# Binder variants against the Sis1 J domain

The target is the J domain of Sis1, an Hsp70 co-chaperone from Saccharomyces cerevisiae.

Target sequence: ETKLYDLLGVSPSANEQELKKGYRKAALKYHPDKPTGDTEKFKEISEAFEILNDPQKREIYDQYGLE

Starting minibinder, 94 residues: SLLAALKKRVRELNKPIDTLENAVFQVQMAVFATSRYLRENREAAEKKETLPEGSPEGNIADIKALEKIVAKLQAPIAVLEAQKAAIEAMIAAQ

Computed backbone of the complex, before any changes:
């Protein structure tokens, strides 16, 4: 139920600004161009942000989870 | 009302903070890309292959320039964040 929020390292109650900050931090941490990067994790983080940064998609996720 | 005015000021600060933080993010992404090019250019030179366009020296100079930009952006972000935090504390005291 909180998987996408966990991927961004933010609370489920995060506001728009906290979501953006969490995304940037996570994206930089796992970036594929870094020696310590992780392409799979980076893709998951990018997908999580795409859902959570859209208010309508976020509402659906909060109600129904990943379906 | 005072509370409404304070909340409006917080919202007004979010835009320049986001703009600057996104600029820092984009520059940091460029650092990672340039670091990859640095690795590739060094590997090509070690294998005595035709060197790609670019050079380890150029890549190092580019990384240093980009990191300097990130450092310079930290101060204005910190100032705006401090202003936002002060207003948020006033809201919480209401």
């Amino acid at each position: 139920e909180t998987k996408l929020y966990d991927l961004l390292g933010v609370s489920p109650s995060a506001n728009e600004q906290e979501l953006k900050k969490g995304y940037r931090k996570a994206a930089l941490k796992y970036h594929p161009d870094k020696p310590t990067g992780d392409t799979e994790k980076f893709k998951e983080i990018s997908e999580a942000f795409e859902i959570l940064n859209d208010p309508q998609k976020r509402e659906i996720y909060d109600q129904y989870g990943l379906e | 009302s005072l509370l409404a005015a304070l909340k409006k000021r917080v919202r007004e600060l979010n835009k320049p903070i986001d703009t600057l933080e996104n600029a820092v993010f984009q520059v940091q992404m460029a650092v990672f890309a340039t670091s990859r090019y640095l690795r590739e250019n060094r590997e090509a030179a070690e294998k005595k292959e035709t060197l790609p366009e670019g050079s380890p020296e150029g890549n190092i100079a580019d990384i240093k320039a980009l990191e300097k930009i990130v450092a310079k952006l930290q101060a204005p972000i910190a100032v705006l964040e401090a202003q936002k935090a002060a207003i948020e504390a006033m809201i919480a005291a209401q």

The target's site runs from a largely basic helical patch (Q17, K20, K21, R24), across a more hydrophobic stretch (Y23, A27, L28), to a loop (H31, D33, K34, P35). The binder faces it mainly with helix 1. All structures and binding outcomes here are computed predictions, not laboratory measurements.

## Round 1: N22→D + M29→L + A33→K

In the starting binder, M29 rests against target L28 and H31, while N22 grazes target R24 and A33 grazes target D33. Seemingly, the variant's predicted affinity is higher than that of the start, and it becomes the current lead.

L29 packs against target H31 alone, and D22 and K33 remain marginal contacts. Each new charge sits near an opposite one on the target, which may help, but no replacement can be credited individually.

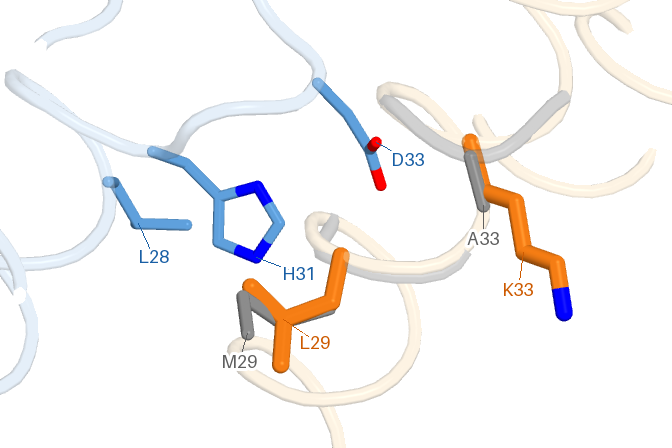
M29→L + A33→K beside target L28, H31 and D33, with old side chains gray, new ones orange and target residues blue. The close-ups each come from a single predicted structure, whose polar contacts are dashed; a bond that most other predictions lack is treated as absent in the text.

## Round 2: L29→A + F32→L + R39→H

Binder L29 touches target H31, F32 lies against target L28, H31 and K34, and R39 meets target P35 while hydrogen-bonding to the target's D33 backbone. The replacements render the binder about equally potent in predicted binding, so the current lead stays.

A29 only brushes the target, L32 keeps target H31 and K34, and H39 has no lasting contact. New interactions elsewhere, including a hydrogen bond from binder R36 to the backbone of target P32, may offset these losses.

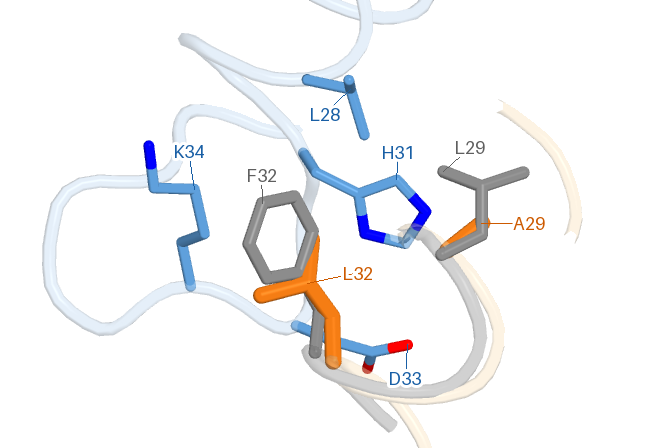
F32→L + L29→A with target L28, H31, D33 and K34.

## Round 3: E53→H

E53 lies in a binder loop and has no stable contact with the target. Where E53→H is made, the modelled affinity climbs, and the replacement is carried forward.

H53 does not engage the target either, so contacts do not explain the gain.

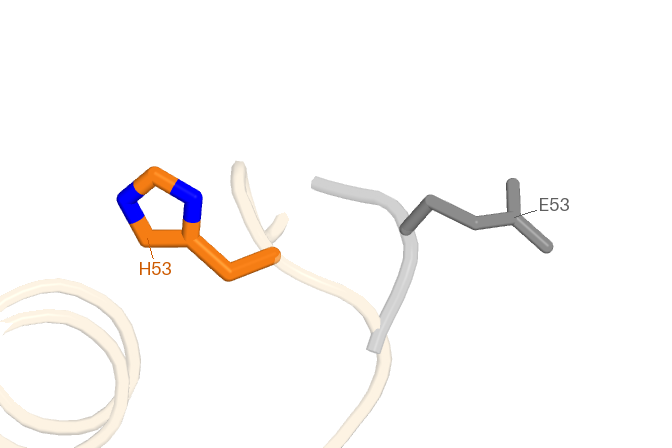
E53→H, with the old binder overlaid on the new pose and no target residue near enough to draw.

## Round 4: D18→Y + D22→I + R36→K

On binder helix 1, D18 forms salt bridges with target K20 and R24, D22 skims target R24, and R36 packs and pairs with target D33. The variant's computed affinity appears far lower than that of the current lead, and it is set aside.

No reliable bound arrangement emerges, so new contacts cannot be assigned. Removing both acids opposite the basic patch is a plausible cause, though the shorter lysine at position 36 could contribute.

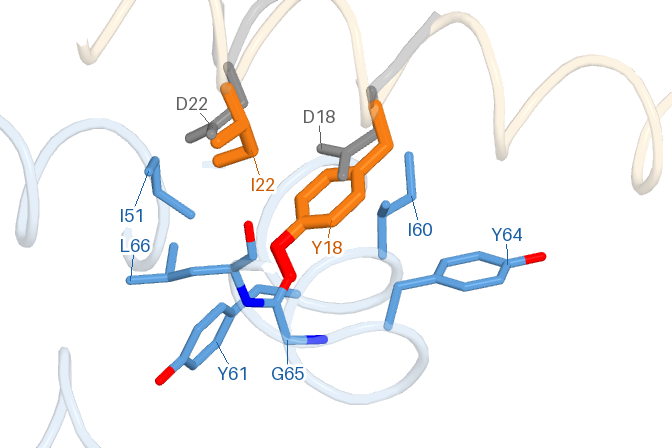
D18→Y + D22→I, with the old binder overlaid on the new pose, near target I51, I60, Y61, Y64, G65 and L66.

## Round 5: V31→I + F32→I

Binder V31 has no persistent target contact, while its neighbor F32 covers target L28, H31 and K34. The pair renders the binder more potent in predicted binding, and this variant becomes the current lead.

I32 keeps those partners and adds target D33, I31 stays off the interface, and binder L29 loses target H31. A compact, branched side chain may fit the target loop better than a ring, although an indirect effect of I31 is possible.

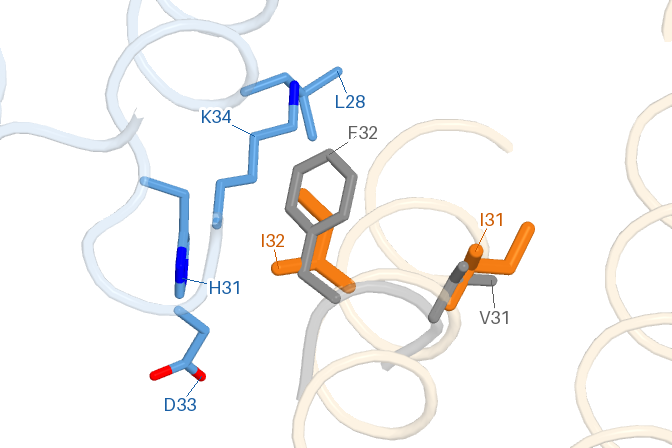
V31→I + F32→I with target L28, H31, D33 and K34.

## Round 6: N14→Y + D18→Q

Binder N14 sits against target Q17, and D18, a helical turn along, pairs with target K20 and R24. With both replacements made, expected affinity is roughly preserved, and the current lead stands.

Y14 still meets target Q17, while Q18 leans on target K20 and hydrogen-bonds to target R24. A neutral polar group may substitute adequately for the acid, or the tyrosine may mask a loss.

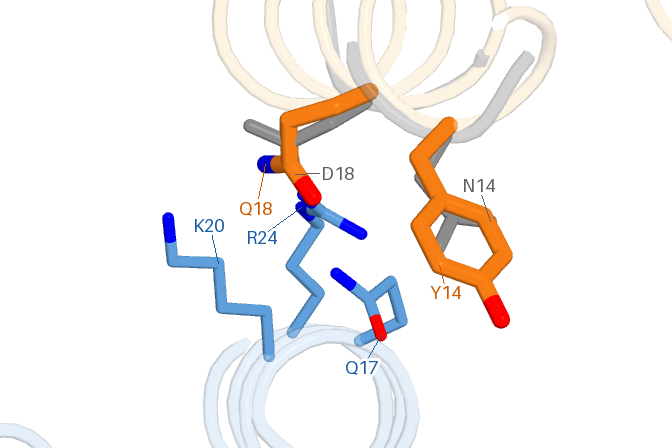
N14→Y + D18→Q with target Q17, K20 and R24.

## Round 7: D22→Y + I32→H + R39→Y

Binder D22 lightly touches target R24, I32 nestles among target L28, H31, D33 and K34, and R39 holds the target's D33 backbone and P35. Predicted affinity seems far lower than the current lead's, and the variant is dropped.

Its placement on the target is too uncertain to interpret. A polar ring at position 32 may spoil the packing, but the loss of charge and the added aromatic bulk at 22 and 39 could also be responsible.

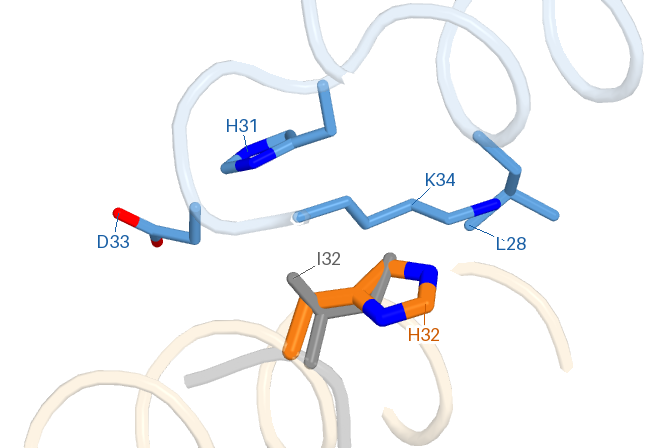
I32→H with target L28, H31, D33 and K34.

## Round 8: D22→N + A61→K

Binder D22 is at the edge of target R24, and A61, on helix 2, makes no regular contact. The replacements leave the binder neither clearly more nor less potent in modelled binding, and are not kept.

N22 grazes target R24 as the acid does, and K61 finds no partner. This suggests that the charge at position 22 is dispensable in this setting.

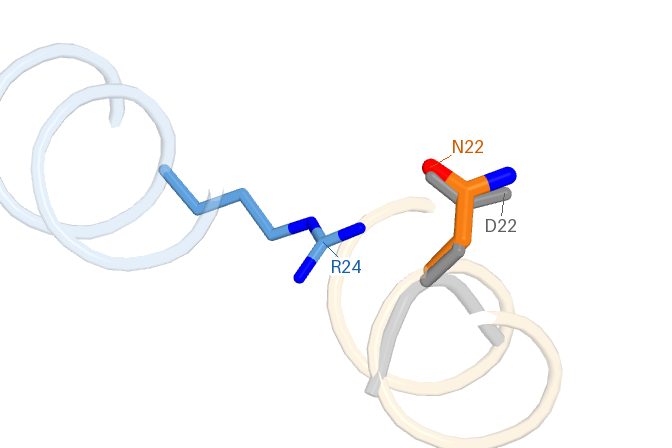
D22→N beside target R24.

## Round 9: D18→N + Q26→P + S35→N

Binder D18 bridges to target K20 and R24, whereas Q26 and S35, also on helix 1, lack steady partners. Where these replacements are made, computed affinity slips, so the current lead remains.

N18 touches target Q17 and hydrogen-bonds to target R24, and binder D22 picks up a salt bridge with target K20. Proline cannot donate a backbone hydrogen bond and may destabilize the binding helix, but its effect is not separated from the others, including the lost acid.

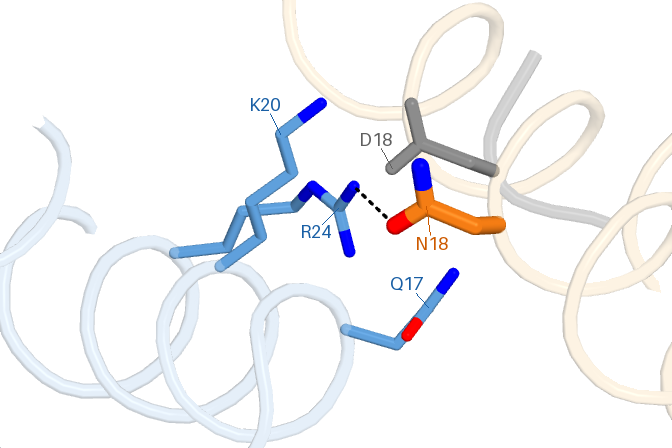
D18→N with target Q17, K20 and R24.

## Round 10: I32→Y

Binder I32 contacts target L28, H31, D33 and K34, where the target's helix gives way to its loop. Seemingly, the variant's predicted affinity is lower than the current lead's, and isoleucine stays.

Y32 loses target D33 and keeps the rest, while binder L29 regains target H31. This resembles the pattern with phenylalanine and suggests that a large ring fits this spot less well.

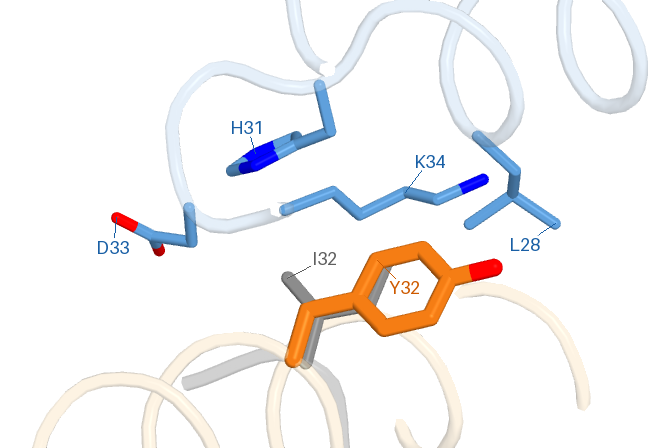
I32→Y with target L28, H31, D33 and K34.

## Round 11: D18→E + E21→Q + D22→E

Binder D18 pairs with target K20 and R24, E21 pairs with target K21 and R24, and D22 just reaches target R24. The replacements leave predicted binding potency about where it was, and the current lead is retained.

E18 keeps the salt bridges and E22 gains one with target R24, but Q21 only brushes its former partners and binder N14 leaves target Q17. The flexible basic side chains may accept acids from several positions, letting gains balance losses.

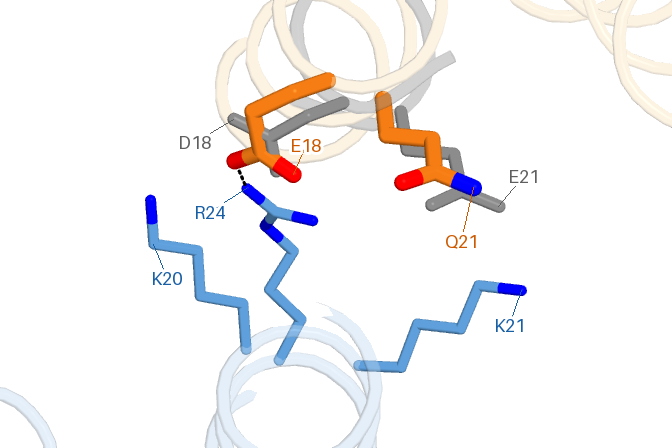
D18→E + E21→Q with target K20, K21 and R24.

## Round 12: P56→I

P56, in binder helix 2, has no sustained contact with the target. Where P56→I is made, modelled affinity is essentially preserved, and the replacement is not adopted.

I56 is likewise off the interface, which probably accounts for the tolerance.

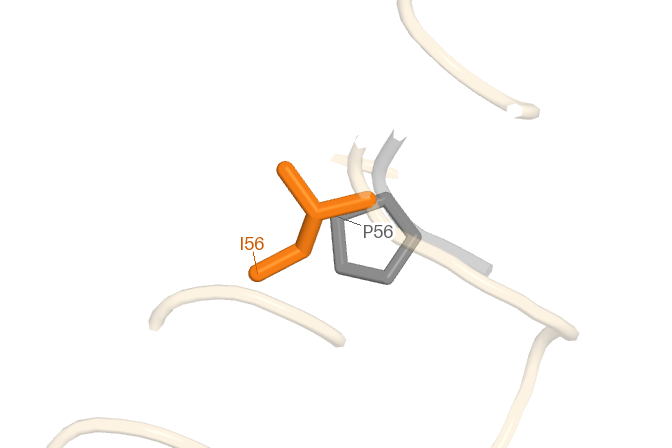
P56→I, with no target residue near enough to draw.

## Round 13: D22→N + L51→P + A75→K

Binder D22 skims target R24, while L51 in the binder's loop and A75 in helix 2 have no stable partners. The variant's expected affinity appears much the same as that of the current lead, which stays.

N22 now hydrogen-bonds to target R24, and P51 and K75 remain unengaged. An amide again seems adequate at position 22, and the loop apparently accommodates proline.

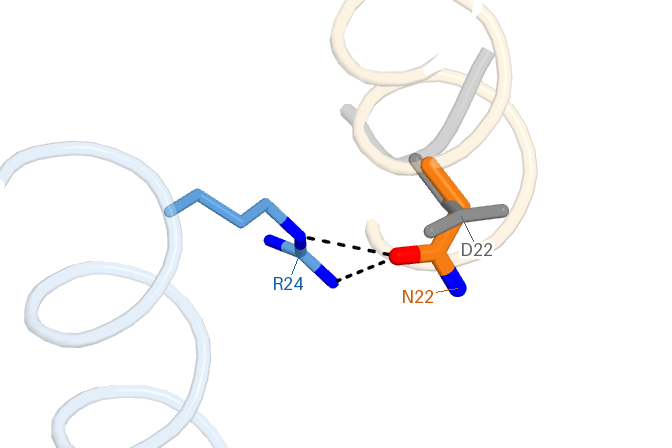
D22→N next to target R24.

## Round 14: Q28→M

The binder's Q28, on helix 1, lies against the target's L28. Q28→M renders the binder less potent in predicted binding, so glutamine is kept.

M28 touches the same leucine, so the contacts offer no explanation. The position may be partly exposed and prefer a polar tip.

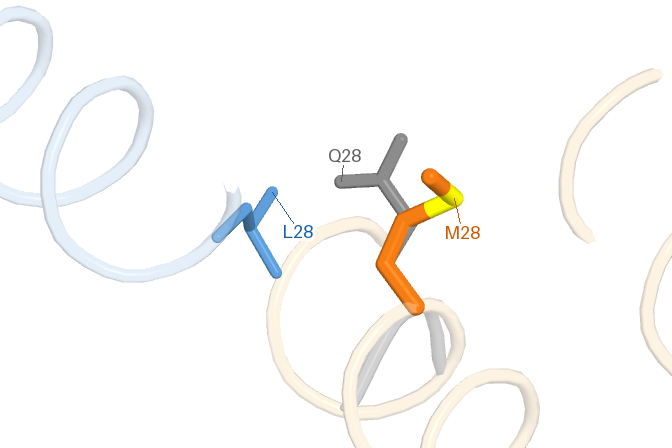
Q28→M beside target L28.

## Round 15: Q28→K

The same binder glutamine, packed against target L28, becomes lysine. With this replacement, computed affinity holds about level, and the current lead is unchanged.

K28 keeps the leucine contact, and binder D18 adds packing against target K20. Lysine and glutamine both offer an aliphatic stem with a water-friendly end, which may be what methionine lacks here.

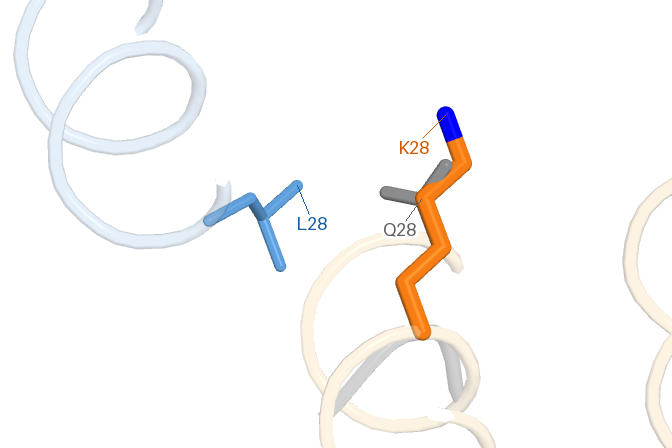
Q28→K beside target L28.

## The resulting design and what the target wants

The best design overall is the round 5 variant, carrying N22→D + M29→L + V31→I + F32→I + A33→K + E53→H. It is predicted to bind far better than the start, with a confidently modelled interface.

Final sequence: SLLAALKKRVRELNKPIDTLEDAVFQVQLAIIKTSRYLRENREAAEKKETLPHGSPEGNIADIKALEKIVAKLQAPIAVLEAQKAAIEAMIAAQ

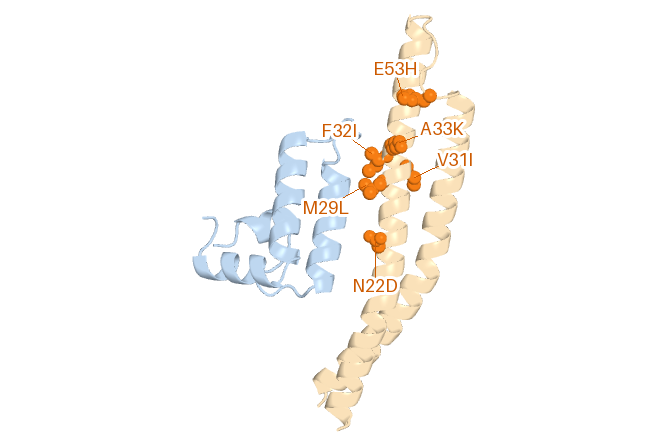
The whole final complex, with the target pale blue, the binder pale orange and side chains that differ from the start as orange spheres.

The predictions favor a helix that is acidic at one end of the interface, hydrophobic in the middle and basic at the other end. Binder D18, E21 and E81 form salt bridges across target K20, K21 and R24, with binder N14 against target Q17. Some variants with an amide at binder position 18, 21 or 22 hold level, so the acidic cluster seems to matter more than any one of these.

In the middle, binder F25, never varied, spans target Y23, R24, A27 and L28, while binder Q28, L29 and I32 gather around target L28. The predictions favor a polar-tipped side chain at position 28 and a compact aliphatic one at 32. Beyond them, binder R36 pairs with target D33, and binder R39 holds that residue's backbone and target P35, though neither arginine is tested alone.

The predictions argue against tyrosine at binder position 32 and methionine at 28. Less directly, because the evidence comes from combined replacements, they disfavor proline within helix 1, exchanging both acids at 18 and 22 for hydrophobic residues, and placing rings at 22, 32 and 39 together.